Scientist: The target is a transcriptional repressor from Cytophagales, possibly just one domain of it. Its site combines helices, strands and loops, and the binder is a 77-residue minibinder.

Target sequence: MNTDKLVGDLLHAHGLRKTQIRVEIIQQFMESDFGLRASEIINSLKANHDRVTVYRALNSFEENGIIHKASEDANGVKYALCGNECSSDHHEDTHAHFVCDECQNTFCLDDVKIPQPKVSDELTVNQVTFTINGICKECKA

Starting binder: GPLKLNPYEQFIRLYKEYTKDGKLDFNELRELLSALYEMLPKFSPSGKPEGYTKKERRVMYSIYRAVRKAVEKALNQ

This is the structural model for those sequences.
Amino acid sequence: MNTDKLVGDLLHAHGLRKTQIRVEIIQQFMESDFGLRASEIINSLKANHDRVTVYRALNSFEENGIIHKASEDANGVKYALCGNECSSDHHEDTHAHFVCDECQNTFCLDDVKIPQPKVSDELTVNQVTFTINGICKECKA
Amino acid sequence: GPLKLNPYEQFIRLYKEYTKDGKLDFNELRELLSALYEMLPKFSPSGKPEGYTKKERRVMYSIYRAVRKAVEKALNQ
């Protein structure tokens, strides 16, 4: 499939104008097996963009549910593409993330099914996170 | 003549055609909802959509959510 066309369709569906920086950022998420920091995205852009422009794009993508925060450590937030469970509806973030303690690579475990917690209707749930820390395949070898 | 399009290709063709002028009527919304349903991976013979990478499917689901939200908004008007 033509990645540029698919990303254009994505931006259109979310009401976002198709710009080079938006396309390049989404393509990096599509090309990476792991969550990405803003610094990694900036360093990989084909065109030079200032950091504020990249952060604005990331914030816009998060607000639209295109990406989500997959982990955060001393070096900052890592983002990943949202799957089918990143909806803004209640119980929306129910998939697991794996964080490697050796290399800090972070990725979604889409095939790991976790039960939805039952929470009283008196409570407002803003986020549910499930993180698995361990040693990834590459570091274990 | 009609082309044999996979569910995503059929959905995108209809979506672009019906949103070309920025307006959707009720019949177009119903057709888009049908195409969205066909796009979901549960129609794959193996239980997973073939010919799409994991990342492509994530993008397709994001498109699905955005269009579903737009359709729901239009139906409430």

Colleague: Every structure and binding verdict here is predicted, and none is measured. The binder's third helix makes most contacts, lying across target Leu6, Leu10, His14 and Met30 and reaching the stretch around Gly83. Each candidate is compared with the reference, the best design so far.

Scientist: Take K54E/K55Q/R68N. Binder Lys54 pairs with target Asp110, Lys55 touches target Met30 and Ser32, and Arg68 has no steady partner.

Colleague: Predicted affinity increases, making this the reference. The pose shifts: Gln55 hydrogen-bonds to the target's Met30 backbone and Asn68 meets its Ser88. Glu54 puts like charge near Asp110, so the contacts don't readily explain the gain.

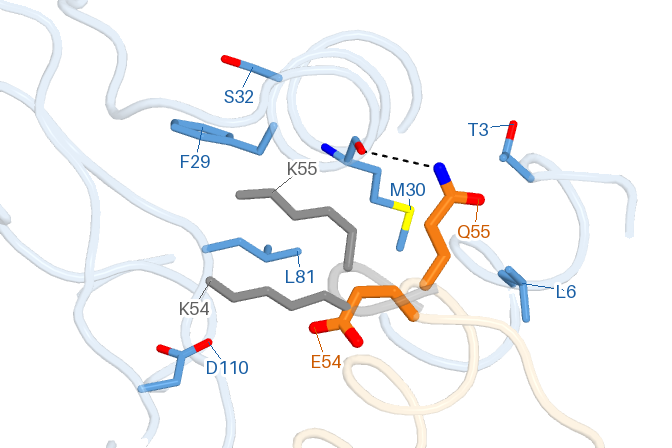
K55Q and K54E near Met30 and Asp110, with old side chains gray, new ones orange and target residues blue. Each close-up shows one of several predicted models, with close polar atoms joined by dashes; the text goes by what most predictions agree on, which may be fewer bonds.

Scientist: What about E56W/Y61Q/K69T? The old residues touch target Leu6, Asn84 and the Glu63 backbone, respectively.

Colleague: It is far inferior by the score, with no reliable pose. Tryptophan's bulk or the missing tyrosine ring could be responsible.

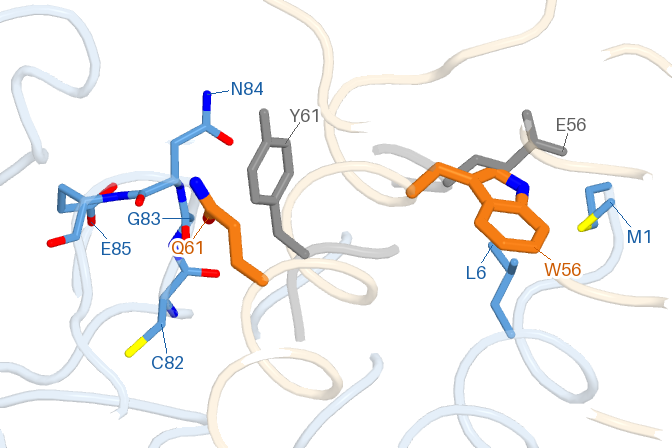
E56W and Y61Q, overlaid on the reference pose, near target Leu6 and Asn84.

Scientist: And F43Y/R58M/S62T? Phe43 lies against target Asn84 and Arg58 against Leu81, while Ser62 touches Leu10 and hydrogen-bonds to His14.

Colleague: Predicted affinity decreases sharply, and placement becomes uncertain. Losing arginine's charge or adding a branch beside His14 may hurt.

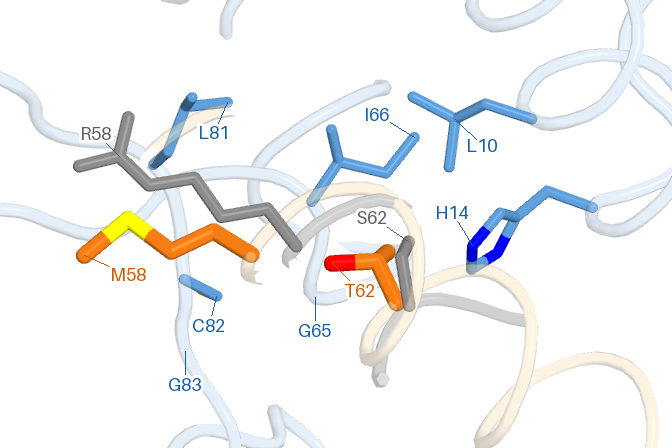
S62T and R58M near target His14 and Leu81.

Scientist: Y15F/S62R/N68D also replaces that serine, plus the residues touching target Ala13 and Ser88.

Colleague: Expect a much weaker binder. No convincing pose emerges, perhaps because arginine overfills the serine's space.

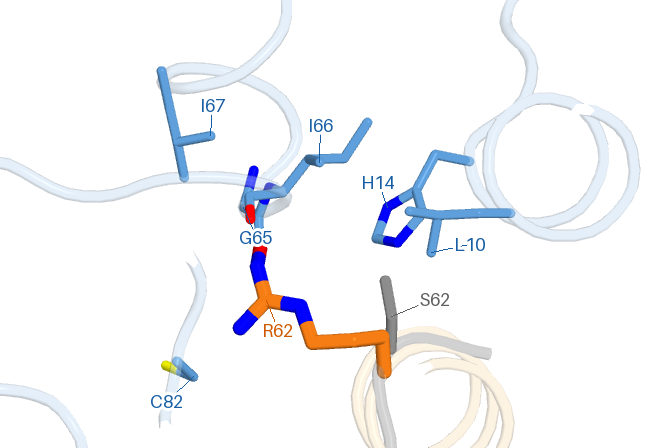
S62R near target Leu10, His14 and Ile66.

Scientist: In I12D/N68R/A70K, Ile12 starts against target Asp9, Asn68 against Ser88, and Ala70 without a steady contact.

Colleague: This is predicted to strengthen binding and becomes the reference, keeping K54E/K55Q. In a shifted pose, Arg68 forms a salt bridge with target Glu85, Lys70 hydrogen-bonds to the Ala13 backbone, and Asp12 has no steady partner. Long, positive side chains plausibly suit those oxygen-bearing groups, though no change is tested alone.

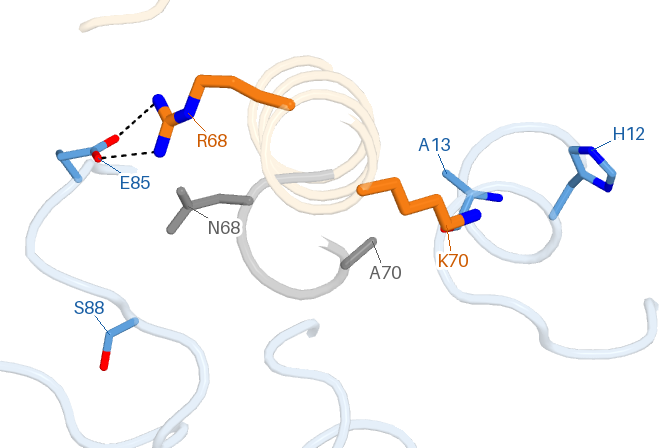
A70K and N68R near target Ala13 and Glu85.

Scientist: How does M60W/S62Y/K70Y fare? Met60 grazes target Leu6, while Ser62 and Lys70 bond to His14 and Ala13.

Colleague: By the score it is far inferior, and its position is unresolved. Large rings replacing hydrogen-bonding residues may crowd the interface.

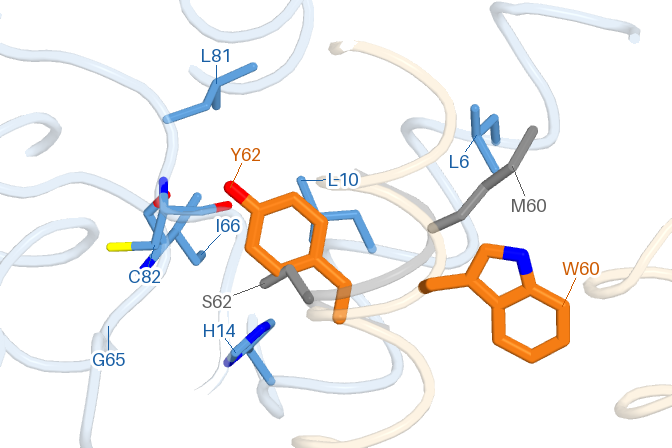
S62Y and M60W, overlaid on the reference pose, near target His14 and Leu6.

Scientist: Consider P45Y/Y61A/S62T. Pro45 rests on target Asn84 and Asp110, Tyr61 covers Gly83 and Asn84 and bonds to Glu85, and Ser62 holds His14.

Colleague: Predicted affinity decreases. Tyr45 hydrogen-bonds to Asp110, but Ala61 loses the ring's contacts, and Thr62 keeps only the backbone hydrogen bond to His14. Those losses probably outweigh the gain.

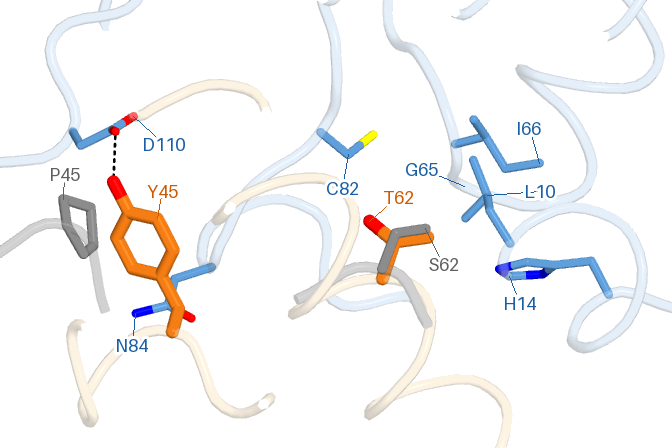
S62T and P45Y near target His14, Asn84 and Asp110.

Scientist: What of L40H/R57L/A66G? Leu40 has no steady partner, Arg57 bonds to the target's Gly83 backbone, and Ala66 sits against Ala13 and His14.

Colleague: It should be a much weaker binder, according to the prediction. Leu57 cannot make that bond, Gly66 only skims the target, and His40 adds no contact. Glycine may also loosen the helix.

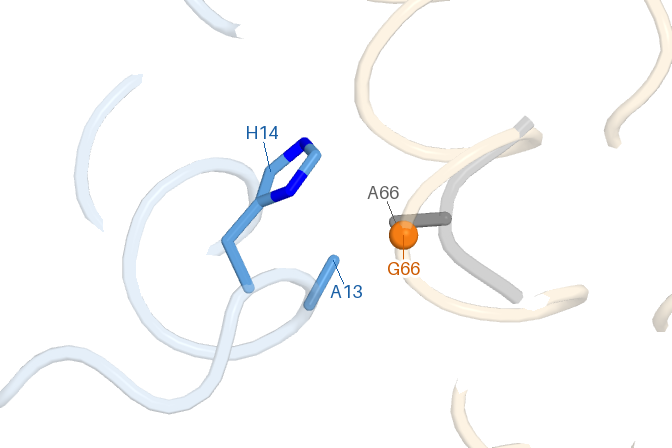
A66G beside target Ala13 and His14.

Scientist: Y8A/L40M/S62E changes Leu40 and the His14-binding serine, along with Tyr8, which touches target Leu6 and bonds to Asp9.

Colleague: Predicted affinity falls steeply. Ala8 hardly reaches Leu6, Met40 makes no steady contact, and Glu62 leaves His14 for target Cys82. The lost hydrogen bonds are a likely cost.

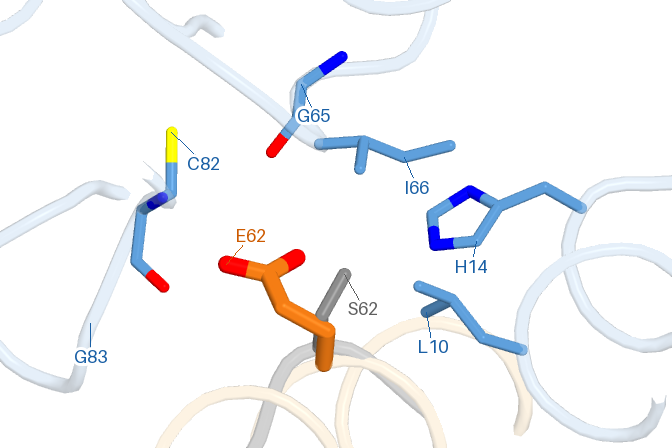
S62E near target His14 and Cys82.

Scientist: With L40Q/R57K/I63D, Leu40 again has no partner, Arg57 holds target Gly83, and Ile63 lies on Asp9 and Leu10.

Colleague: The changes are predicted to weaken binding greatly, leaving no dependable pose. An aspartate between a target acid and a leucine probably suits neither.

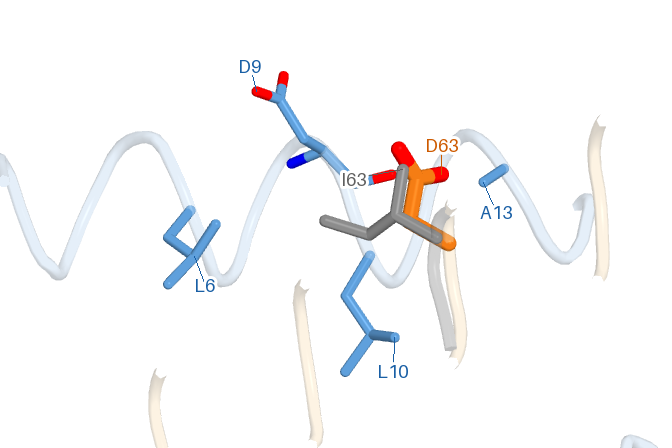
I63D, overlaid on the reference pose, near target Asp9 and Leu10.

Scientist: Then P45D/Q55V/R68I? Pro45 touches target Asn84 and Asp110, Gln55 meets Met30, Ser32 and Leu81, and Arg68 pairs with Glu85.

Colleague: That candidate is inferior by the score. Asp45 bonds to Asn84 but brings negative charge near Asp110, Val55 retains only Met30, and Ile68 loses the salt bridge. Poorer charge matching may contribute.

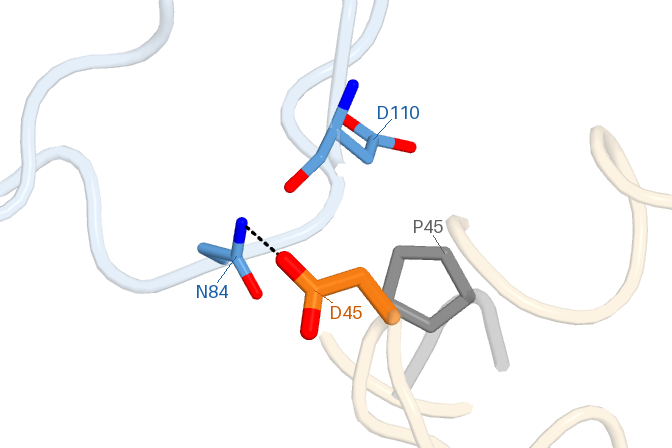
P45D near target Asn84 and Asp110.

Scientist: How about E56M/M60H/I63V? Glu56 brushes target Leu6 and Met30, Met60 brushes Leu6, and Ile63 covers Asp9 and Leu10.

Colleague: A weaker binder is expected. Met56 gains packing on target Met1 and Leu6, and His60 still grazes Leu6, but Val63 loses Asp9. Binder Arg57 and Lys70 also lose their hydrogen bonds, which may matter more.

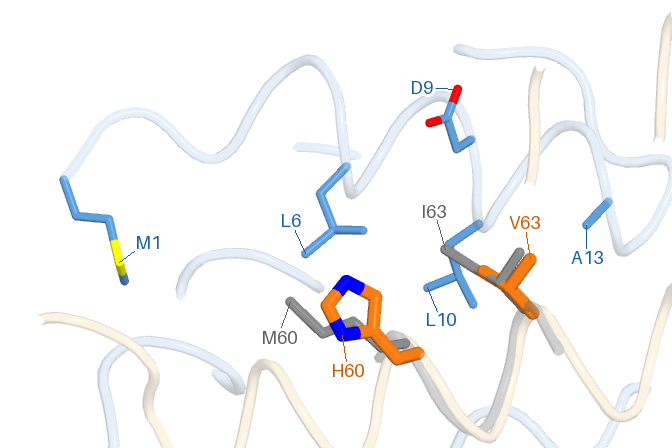
I63V and M60H near target Leu6, Asp9 and Leu10.

Scientist: Take Y8F/F43Y/R65K. Tyr8 contacts target Leu6 and Asp9, Phe43 now has no steady partner, and Arg65 skims Glu85 and Ser87.

Colleague: Predicted affinity is essentially unchanged, so the reference stays. Phe8 lies against target Asp9, His12 and Ala13, Lys65 bonds to the Gly83 and Cys86 backbones, and Tyr43 stays unengaged. These gains may offset losses, including binder Arg57's hydrogen bond.

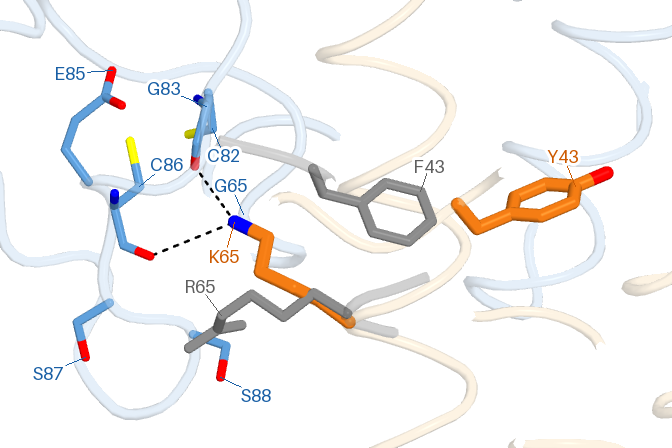
R65K and F43Y, with target Gly83, Glu85 and Cys86.

Scientist: What happens with P45D/S62M/K69E? Pro45 meets target Asn84 and Asp110, Ser62 bonds to His14, and Lys69 grazes Asp89.

Colleague: It is predicted to weaken binding. Neither new acid finds a steady partner, and Met62 trades the His14 bonds for packing on target Leu10 and Ile66, apparently without enough compensation.

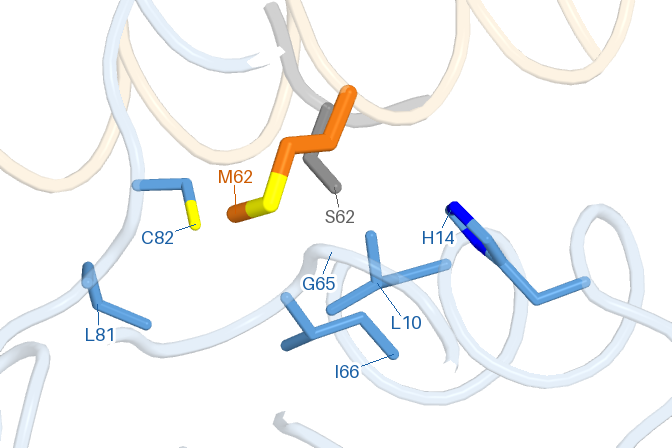
S62M near target Leu10, His14 and Ile66.

Scientist: And Q55R/I63T/R65K? Gln55 touches target Met30, Ser32 and Leu81, Ile63 touches Asp9 and Leu10, and Arg65 brushes Glu85 and Ser87.

Colleague: The score rates it inferior, although Arg55 gains a salt bridge with target Asp33 and Lys65 bonds to the Asn84 backbone. Thr63 retains only Leu10, so, as with valine, a smaller side chain there may be costly.

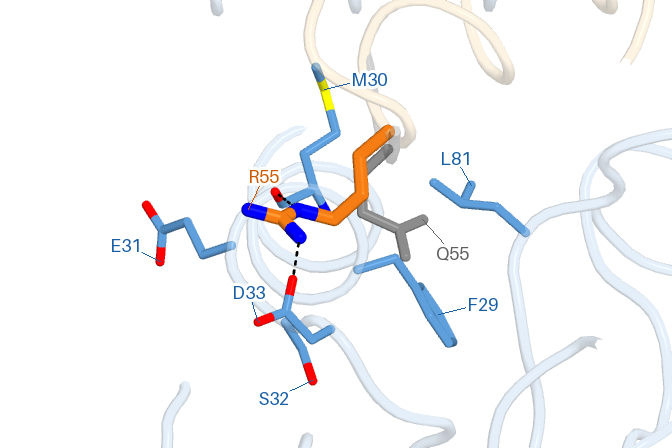
Q55R near target Met30, Ser32 and Asp33.

Scientist: In N6D/V59E/M60Q, Asn6 lacks a steady contact, Val59 nestles among target Leu6, Leu10 and Met30, and Met60 grazes Leu6.

Colleague: Predicted affinity decreases greatly, with no trustworthy pose. Burying glutamate in that greasy patch is the likeliest problem.

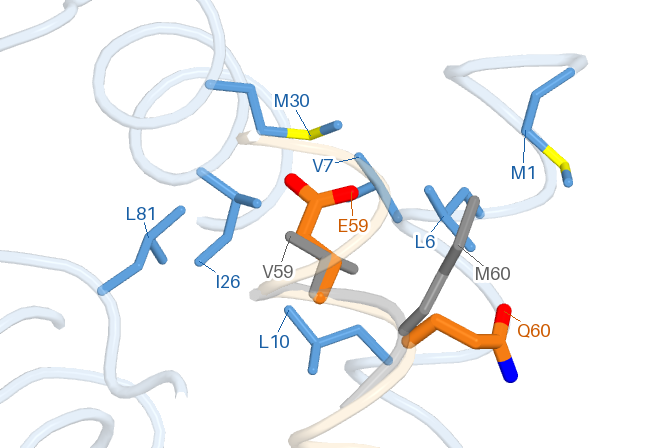
V59E and M60Q, overlaid on the reference pose, near target Leu6, Leu10 and Met30.

Scientist: R57N/V59L/S62Y changes the same valine, plus the residues bonding to target Gly83 and His14.

Colleague: It is expected to be a far weaker binder, and its placement is unclear. Leucine preserves the greasy character, but it and tyrosine may be too bulky here.

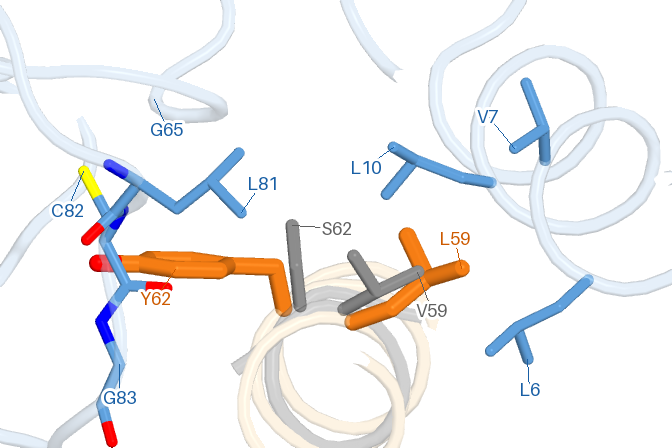
S62Y and V59L, overlaid on the reference pose, near target Leu6, Leu10 and Cys82.

Scientist: What about R58M/S62M/I63H? Arg58 touches target Leu81 through Gly83 and Cys108, bonds to the Leu81 backbone and pairs with Asp110. Ser62 holds His14, and Ile63 covers Asp9 and Leu10.

Colleague: Binding is predicted to weaken substantially. His63 adds a bond to the Asp9 backbone, but Met58 keeps only packing on Leu81 and Gly83, and Met62 abandons His14 for Ile66 and Cys82. Methionine seemingly cannot replace those polar anchors.

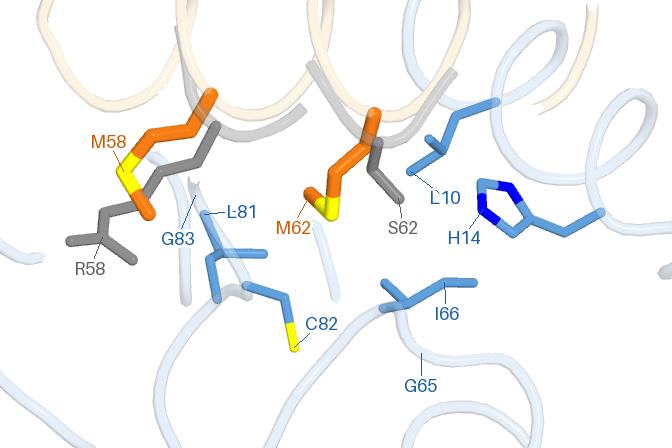
R58M and S62M near target His14, Leu81 and Gly83.

Scientist: And D12I/L33K/R68K? Asp12 and Leu33 have no steady target contacts, while Arg68 pairs with target Glu85.

Colleague: It is far inferior by the score. The pose shifts, Ile12 returns to target Asp9, and Lys68 merely brushes Ser88, losing the salt bridge. Lys33 finds no partner and might disturb the binder's own packing.

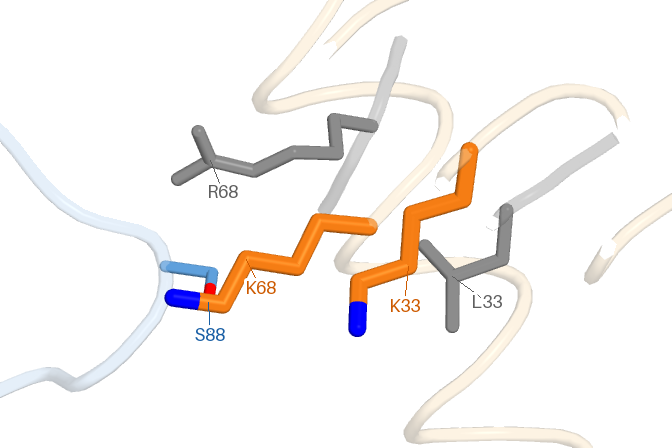
R68K and L33K, with the old binder overlaid on the new pose, and target Ser88.

Scientist: Which design is best overall?

Colleague: The one carrying I12D/K54E/K55Q/A70K, with Arg68 restored. It is expected to be a much stronger binder than the start, and its interface is confidently predicted.

Final binder: GPLKLNPYEQFDRLYKEYTKDGKLDFNELRELLSALYEMLPKFSPSGKPEGYTEQERRVMYSIYRAVRKKVEKALNQ

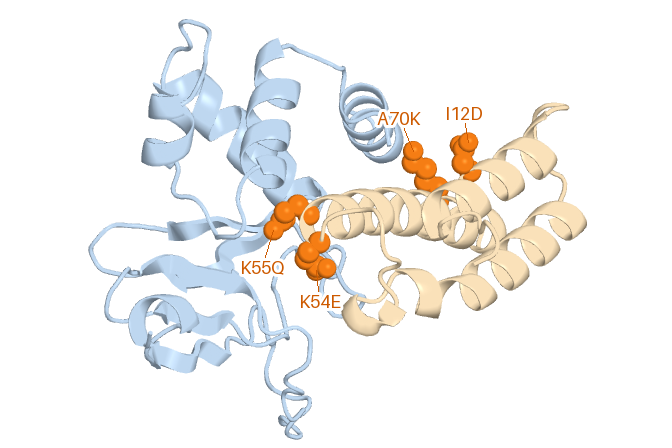
The final complex, with the target pale blue, the binder pale orange and side chains differing from the start as orange spheres.

Scientist: So what does this target want?

Colleague: The changes come in groups, so individual roles are inferred. The predictions favor a compact, greasy Val59 against target Leu6, Leu10 and Met30, Ile63 over Asp9 and Leu10, and small Ser62 and Ala66 beside His14. Every candidate replacing that serine fares worse.

Around this center, they favor binder Arg58 and Arg68 pairing with target Asp110 and Glu85, Tyr61 and Pro45 against Asn84, and Gln55, Arg57 and Lys70 reaching backbone oxygens. Binder positions 8, 43 and 65 appear to tolerate conservative changes. The predictions argue against acids at binder positions 59 and 63, bulk at 62, glycine at 66, and giving up the arginine salt bridges.